The site on the quinol monooxygenase YgiN poses a mixed chemical problem. A helical face interleaves hydrophobic side chains with charged ones, while a neighboring loop and strand offer backbone hydrogen-bonding groups. A nanobody has to cover the greasy parts without stranding the polar ones.

Target sequence: MIKVVAHNFVRDGCLSEFLAVVKTLVEETNSLDPGCLSYAMYQDLSDPLRVTCIEEWASEETMNSHLKSAHFRKSVEDLLPYCAKPTEASLYKKLF

Starting nanobody: EVQLVESGGGLVQAGGSLRLSCVASGITSSPFLWAWYRQPPGNERDWVATIIGETPLYADSVKGRFTVSRDNAKNTLYLQMNSLEPEDTATYYCWDSRHSIWGQGTLVTVSS

Co-folded model of the target and the binder:
Amino acid sequence: MIKVVAHNFVRDGCLSEFLAVVKTLVEETNSLDPGCLSYAMYQDLSDPLRVTCIEEWASEETMNSHLKSAHFRKSVEDLLPYCAKPTEASLYKKLF
Amino acid sequence: EVQLVESGGGLVQAGGSLRLSCVASGITSSPFLWAWYRQPPGNERDWVATIIGETPLYADSVKGRFTVSRDNAKNTLYLQMNSLEPEDTATYYCWDSRHSIWGQGTLVTVSS
Repeated sequence: MIKVVAHNFVRDGCLSEFLAVVKTLVEETNSLDPGCLSYAMYQDLSDPLRVTCIEEWASEETMNSHLKSAHFRKSVEDLLPYCAKPTEASLYKKLF
Repeated sequence: EVQLVESGGGLVQAGGSLRLSCVASGITSSPFLWAWYRQPPGNERDWVATIIGETPLYADSVKGRFTVSRDNAKNTLYLQMNSLEPEDTATYYCWDSRHSIWGQGTLVTVSS
């Protein structure tokens, strides 16, 4: 199992556009990607422009298939103008 | 603290090749997720390629021409750029997603 925590830093004034793209991404990931165990977006309680995806994948292979998918790659390109900087991501294996 | 230093940029004719390097220091192991971005003159930074573990991902504009790779023993990320076009002219940046840091950039100029 792979856990992913991906922090996104939304550009001021772009939150609505960002959320529209990532809502579609979340819906498509949960419906189309085998091995997606959990995939959801969270807004930081202190900074509304900090939006974090918390994900679980059955394996590195299923996570990599998602990263190669058309819906993920389209979302990455669509999000670039709405982000102040690239996604900050940490990947974990489950210990217990 | 983690530092990223890019190198290998320069002037090259269209159709030519360059290999960029990004050396990471101040860490005990290479980043699991590394990326190349580029900033064309007068434009914002664009994503070029990412490597996650050993799995590469590419922007459509560079697929088939560019290859991202890593050497974990040297804490180094590479970008092999083939069949270069004038549109590839940009400052190329290395990005470490875990530490949220950029390198200083290396300029690539592709002339006709």

Numbering is sequential along each chain, not by an antibody scheme. All structures and outcomes here come from computation, not experiment.

## Mutant 1: T55L+S100N

The binder's Thr55, in CDR2, hydrogen-bonds to target Asn64 and packs against Lys68, while its CDR3 Ser100 rests on target Glu88. The mutant ranks worse than the starting design. No reliable pose emerges, and either substitution could be responsible.

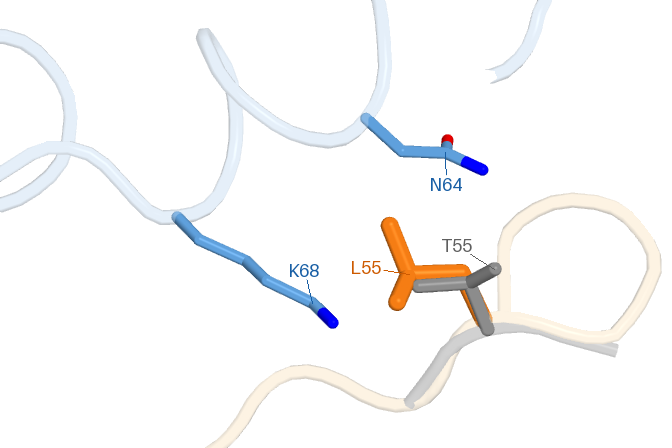
T55L overlaid on the earlier pose near Asn64 and Lys68, with the old side chain gray, the new one orange and target residues blue. The close-ups each come from a single predicted structure, whose polar contacts are dashed; a bond that most other predictions lack is treated as absent in the text.

## Mutant 2: L57P+S100T

Leu57 in CDR2 lies against the target's helical Leu67, and Ser100 against target Glu88. Predicted binding is greatly reduced, with no settled pose. Proline may distort CDR2, though its effect is not isolated.

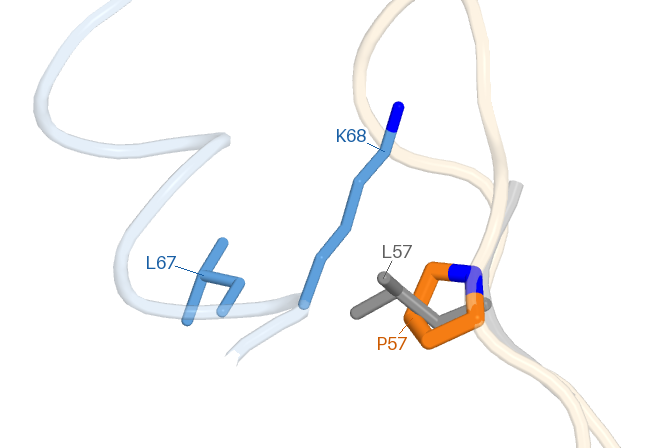
L57P overlaid on the earlier pose near Leu67 and Lys68.

## Mutant 3: T55K+S97P

Thr55 contacts target Asn64 and Lys68, and CDR3 Ser97 hydrogen-bonds to the target backbone at Thr87 and Ala89. The calculation strongly disfavors the pair and cannot place it confidently. Proline cannot donate hydrogen bonds, and the new lysine might repel Lys68.

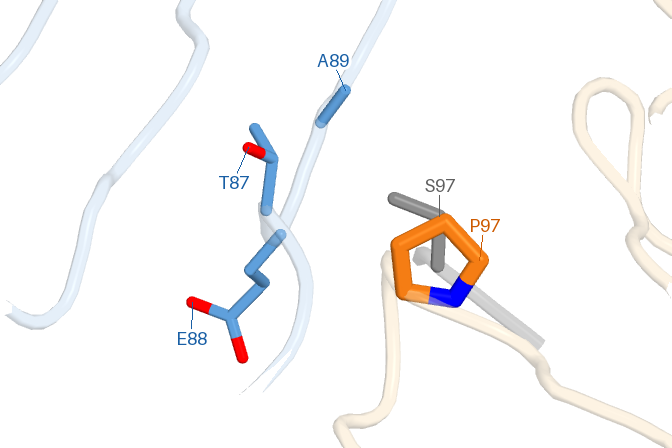
S97P overlaid on the earlier pose near Thr87, Glu88 and Ala89.

## Mutant 4: I52L+T55F

Ile52 in CDR2 touches target Leu67, and Thr55 meets Asn64 and Lys68. The ranking is about the same, so the starting design stays. Leu52 reaches target Leu67 and Phe72, while Phe55 covers Asn64, Leu67 and Lys68. Extra packing may offset the lost hydrogen bond.

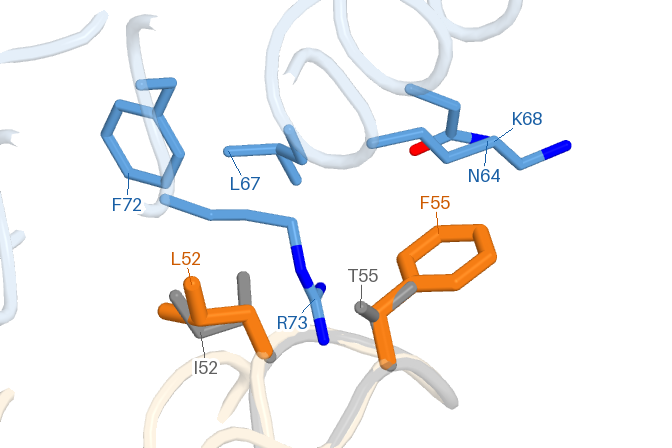
I52L+T55F near Asn64, Leu67, Lys68 and Phe72, with the old binder laid onto the new pose.

## Mutant 5: F32K

Phe32 in CDR1 sits against Leu91 on a target strand. By the model, this mutant is far less likely to bind. Its pose is uncertain, but a charged side chain plausibly suits this hydrophobic contact poorly.

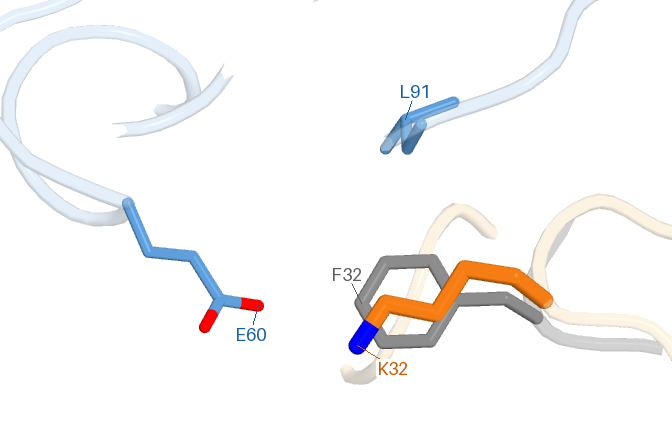
F32K with target Glu60 and Leu91.

## Mutant 6: R98I

Arg98 in CDR3 leans on target Ser90. Predicted binding is reduced, and no dependable pose results. A branched, nonpolar side chain may be a poor match beside that serine.

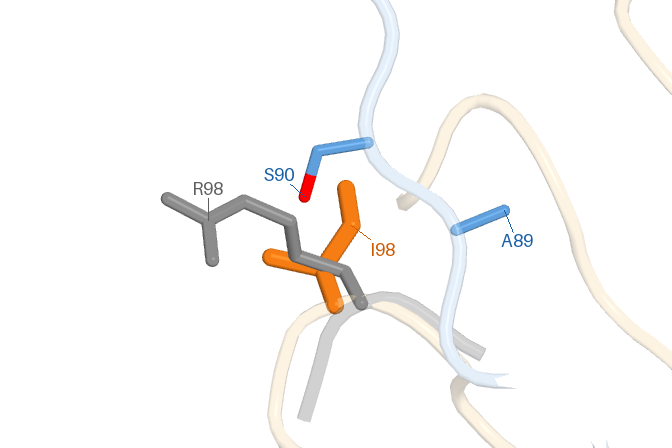
R98I with target Ala89 and Ser90.

## Mutant 7: A59Y+S97I

Ala59 in CDR2 only grazes target Glu77, whereas Ser97 bonds to the target backbone. This mutant ranks far worse and has no trustworthy pose. Both substitutions add bulk, so either could crowd the interface.

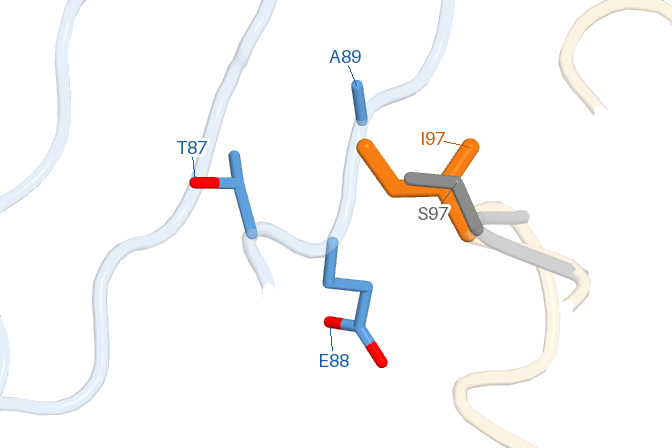
S97I overlaid on the earlier pose near Thr87, Glu88 and Ala89.

## Mutant 8: F32M+S97D

These substitutions replace the binder's contact with target Leu91 and its serine bonded to Thr87 and Ala89. Predicted binding is essentially unchanged, and neither is kept. The pose shifts: Met32 moves onto target Asn64, Leu67 and Lys68, and Asp97 just brushes Ala89. New helix contacts and relief of two like-charge pairings may balance the lost hydrogen bonds.

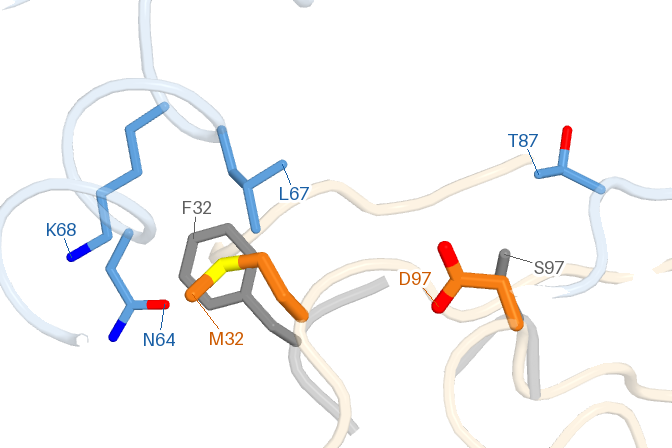
F32M+S97D near Asn64, Leu67, Lys68 and Thr87, with the old binder laid onto the new pose.

## Mutant 9: L33E+S100N

Leu33 in CDR1 makes slight contact with target Ala89, and Ser100 lies on Glu88. The calculation disfavors the mutant and leaves its pose unresolved. An acid near target Glu88 could be costly, but S100N also appears in the disfavored first mutant.

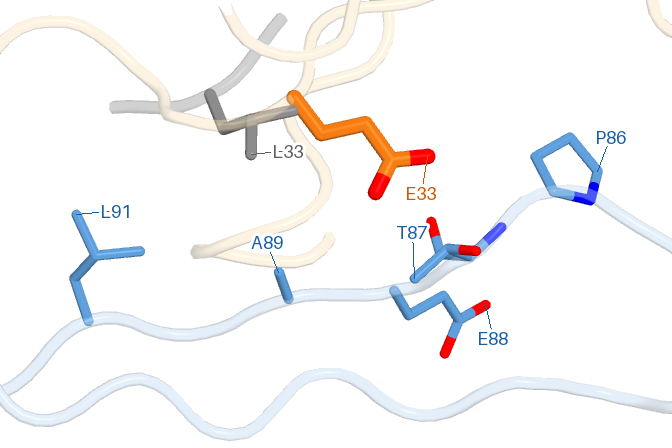
L33E with the target's Pro86 to Ala89 stretch and Leu91.

## Mutant 10: S97Y

Ser97, bonded to the target backbone at Thr87 and Ala89, changes alone here. The result ranks worse. Without a firm pose the reason is an inference: a large ring probably lacks room so close to the strand.

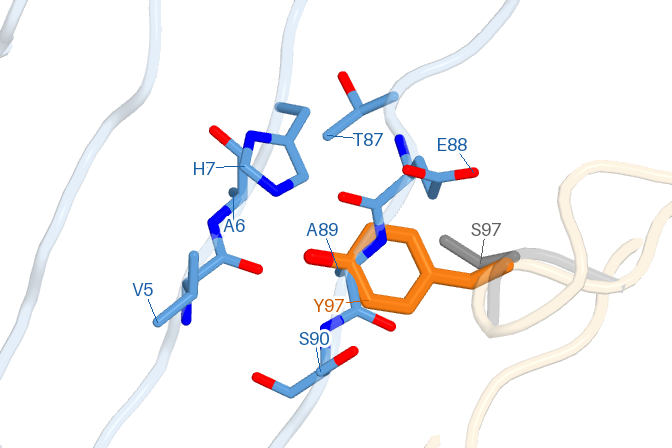
S97Y overlaid on the earlier pose near His7 and Thr87 to Ser90.

## Mutant 11: G53R

Gly53 in CDR2 has no lasting contact with the target. Predicted binding is improved, making this the best design so far. Arg53 forms a salt bridge with the target's helical Glu60, the likely source of the gain. As the pose shifts, binder Phe32, Ile52 and Leu57 pick up Ala89, Phe72 and Val76, respectively, and binder Lys63 leaves the like-charged Arg73. Binder Glu44 loses its salt bridge to Arg11, and Ser97 its bond to Thr87.

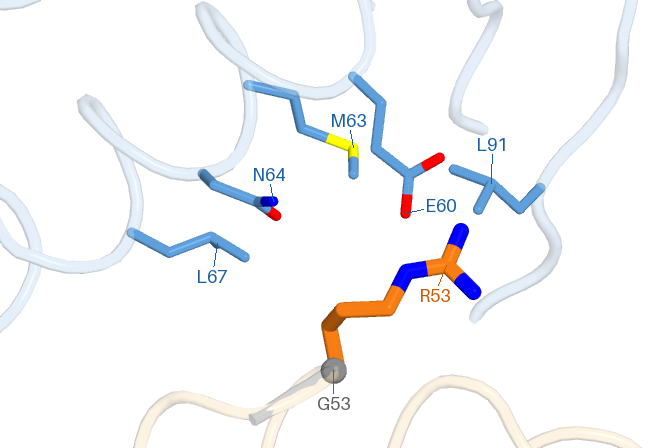
G53R near Glu60, Met63, Asn64 and Leu67, with the old binder laid onto the new pose.

## Mutant 12: I52V+T55D

With Arg53 carried forward, Ile52 touches target Leu67 and Phe72, and Thr55 touches Leu67 and Lys68. The mutant ranks far below the best design so far, with no clear pose. Valine may fall short of the hydrophobic patch, or aspartate may bring charge too close to it.

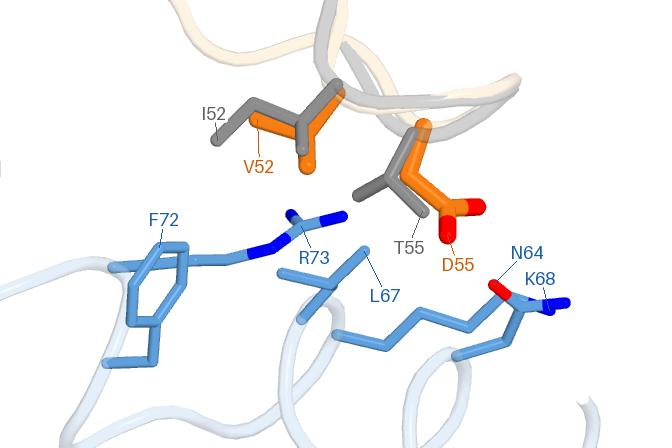
I52V+T55D overlaid on the earlier pose near Leu67, Lys68 and Phe72.

## Mutant 13: L33R+S100D

Leu33 skims target Ala89, and Ser100 now hydrogen-bonds to Glu88 as well as packing on it. Predicted binding drops sharply, and no pose is secure. Asp100 could repel Glu88, while Arg33 may fit badly beside the strand.

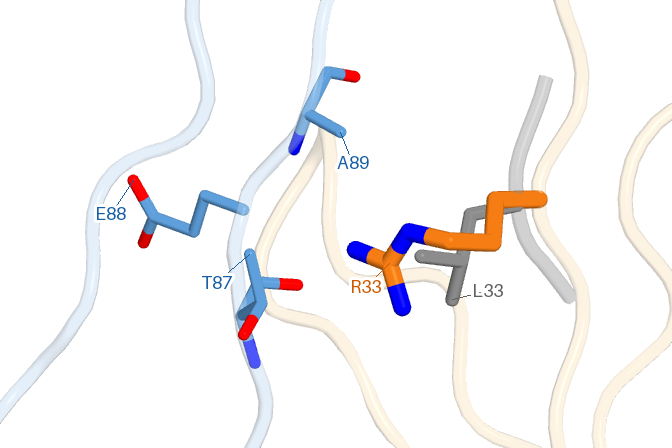
L33R overlaid on the earlier pose near Thr87, Glu88 and Ala89.

## Mutant 14: I52E+S100F

Ile52 covers target Leu67 and Phe72, and Ser100 bonds to Glu88. The model finds this mutant much less likely to bind and gives no convincing pose. Burying a carboxylate against those hydrophobic residues is one plausible cost, and the bulk of Phe100 is another.

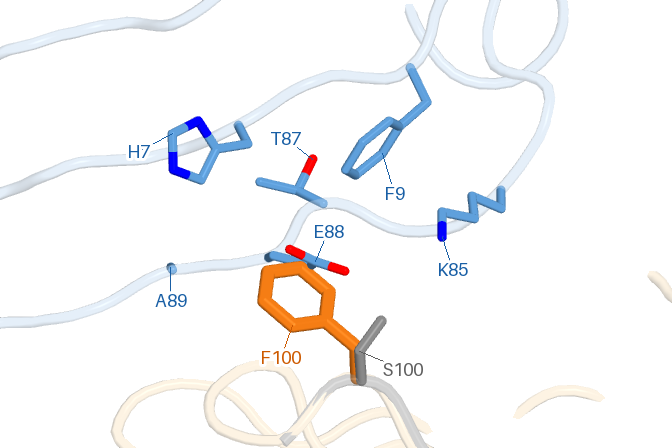
S100F overlaid on the earlier pose near His7, Phe9, Lys85 and Glu88.

## Mutant 15: S97G+R98Q

Ser97 now packs against target Glu88, and Arg98 lightly touches Ala89 and Ser90. The pair is strongly favored by the calculation and becomes the best design so far. Gly97 makes a backbone-to-backbone hydrogen bond with Ala89, while Gln98 remains a marginal contact. Binder Phe32 gains target Val4 and Ser90, and Leu57 trades Val76 for Phe72. Removing a side chain may let CDR3 approach the strand, though the two substitutions share the credit.

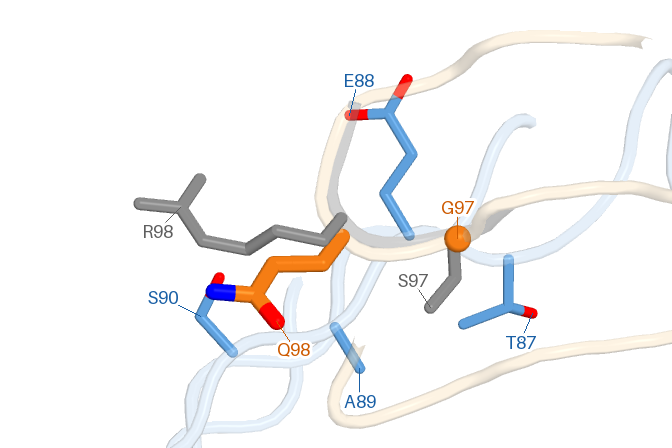
S97G+R98Q with target Thr87 to Ser90.

## Mutant 16: F32L+G97R

Phe32 now nestles among target Val4, Met63, Ala89, Ser90 and Leu91, and Gly97 bonds to the Ala89 backbone. The mutant ranks far worse and cannot be placed reliably. Leucine may underfill the space of the ring, and arginine may push CDR3 off the strand.

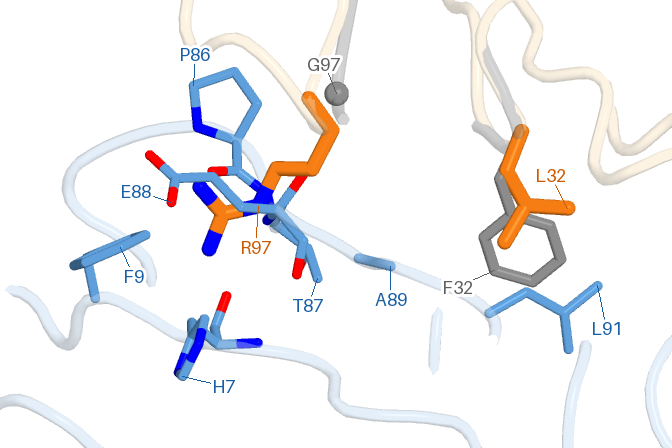
F32L+G97R overlaid on the earlier pose near His7, Phe9, Ala89 and Leu91.

## Mutant 17: F32L+G97L

The same ring and backbone-bonded glycine both become leucine. Predicted binding is again greatly reduced, with an uncertain pose. Charge at position 97 therefore seems not to be the whole explanation, but the shared F32L prevents blaming bulk there alone.

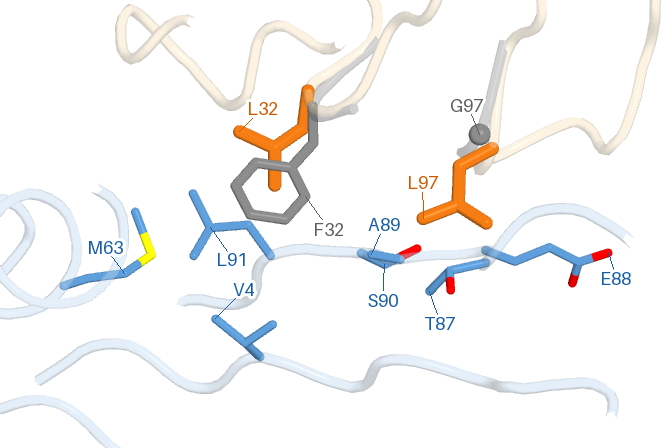
F32L+G97L overlaid on the earlier pose near Val4, Met63, Ala89 and Leu91.

## Mutant 18: L33I+S100I

Leu33 packs against target Ala89, and Ser100 hydrogen-bonds to Glu88. This mutant ranks better, and both substitutions join the best design so far. Ile33 rests on target Thr87, and Ile100 packs on Glu88 without the hydrogen bond. Binder Phe32 exchanges Val4 and Ser90 for Leu67, while framework Trp47 exchanges Val76 for Glu77 and Pro81. A better overall fit is plausible, but the contacts do not single out a cause.

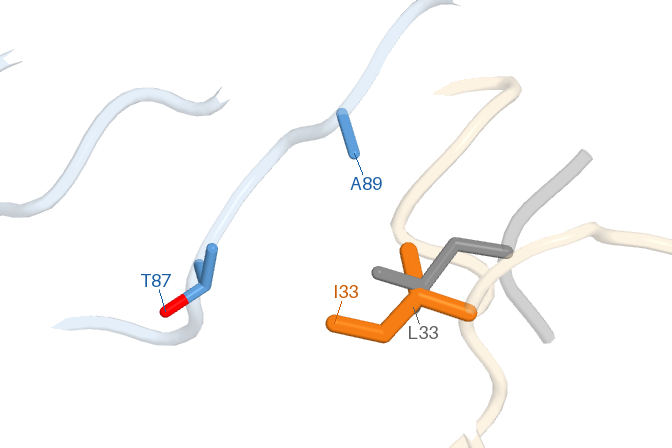
L33I with target Thr87 and Ala89.

## Mutant 19: F32P

Phe32 bridges the target's helical Met63 and Leu67 and its strand residues Ala89 and Leu91. By the model, the mutant is less likely to bind, and it is not kept. In a different pose, Pro32 touches only Leu91, which suggests that it is too short to span the patch.

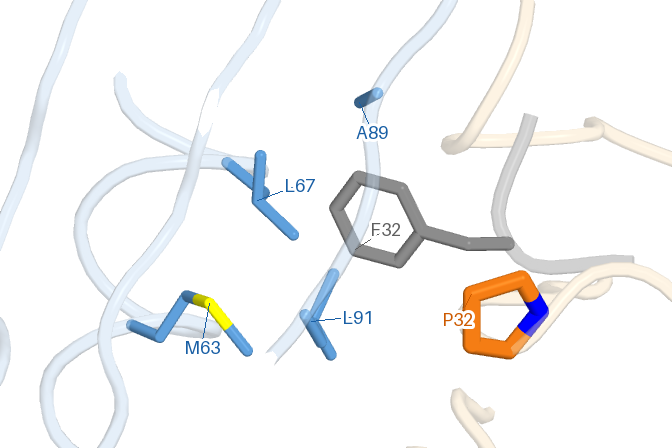
F32P with target Met63, Leu67, Ala89 and Leu91.

## The resulting design

The best design overall is mutant 18, carrying L33I+G53R+S97G+R98Q+S100I. It ranks far better than the start and has a confidently predicted interface.

Final nanobody: EVQLVESGGGLVQAGGSLRLSCVASGITSSPFIWAWYRQPPGNERDWVATIIRETPLYADSVKGRFTVSRDNAKNTLYLQMNSLEPEDTATYYCWDGQHIIWGQGTLVTVSS

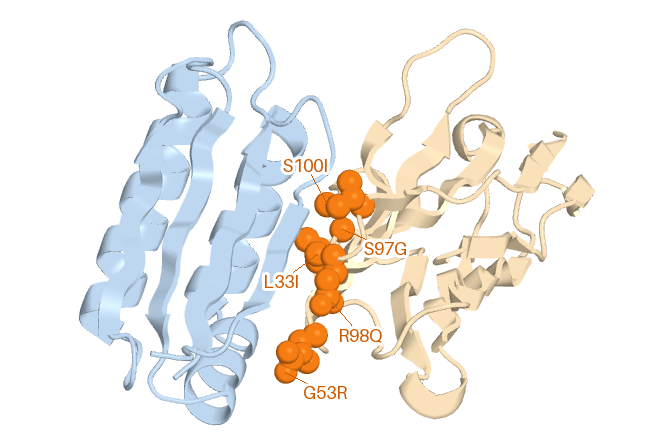
The final complex, with the target pale blue, the binder pale orange and the substituted side chains as orange spheres.

## What this target wants

On the helical face, the predictions favor hydrophobic cover flanked by complementary charge. Binder Phe32 spans target Met63, Leu67, Ala89 and Leu91, and an aliphatic residue such as Ile52 covers Leu67 and Phe72. Arg53, the only gain isolated by a single substitution, pairs with Glu60 and hydrogen-bonds to Asn64. Binder Thr55 and Leu57 extend the contact toward Arg73 and Val76.

Along the strand, the calculation favors close backbone contact, with Gly97 bonded to target Ala89 and Gln98 alongside. It also favors the Ile33 and Ile100 pair against Thr87 and Glu88. Binder Tyr37, Trp95 and Trp102 gather around target Pro86, and Trp47 covers Leu80 and Pro81. Binder Glu44 and Lys63 form modelled salt bridges with Arg11 and Glu77.

The predictions argue against lysine or proline at binder position 32, isoleucine at 98 and tyrosine at 97. Evidence from paired substitutions adds weaker warnings against other large residues at 97, charge at 33, 52 or 55, an acid at 100, and proline at 57 or 97.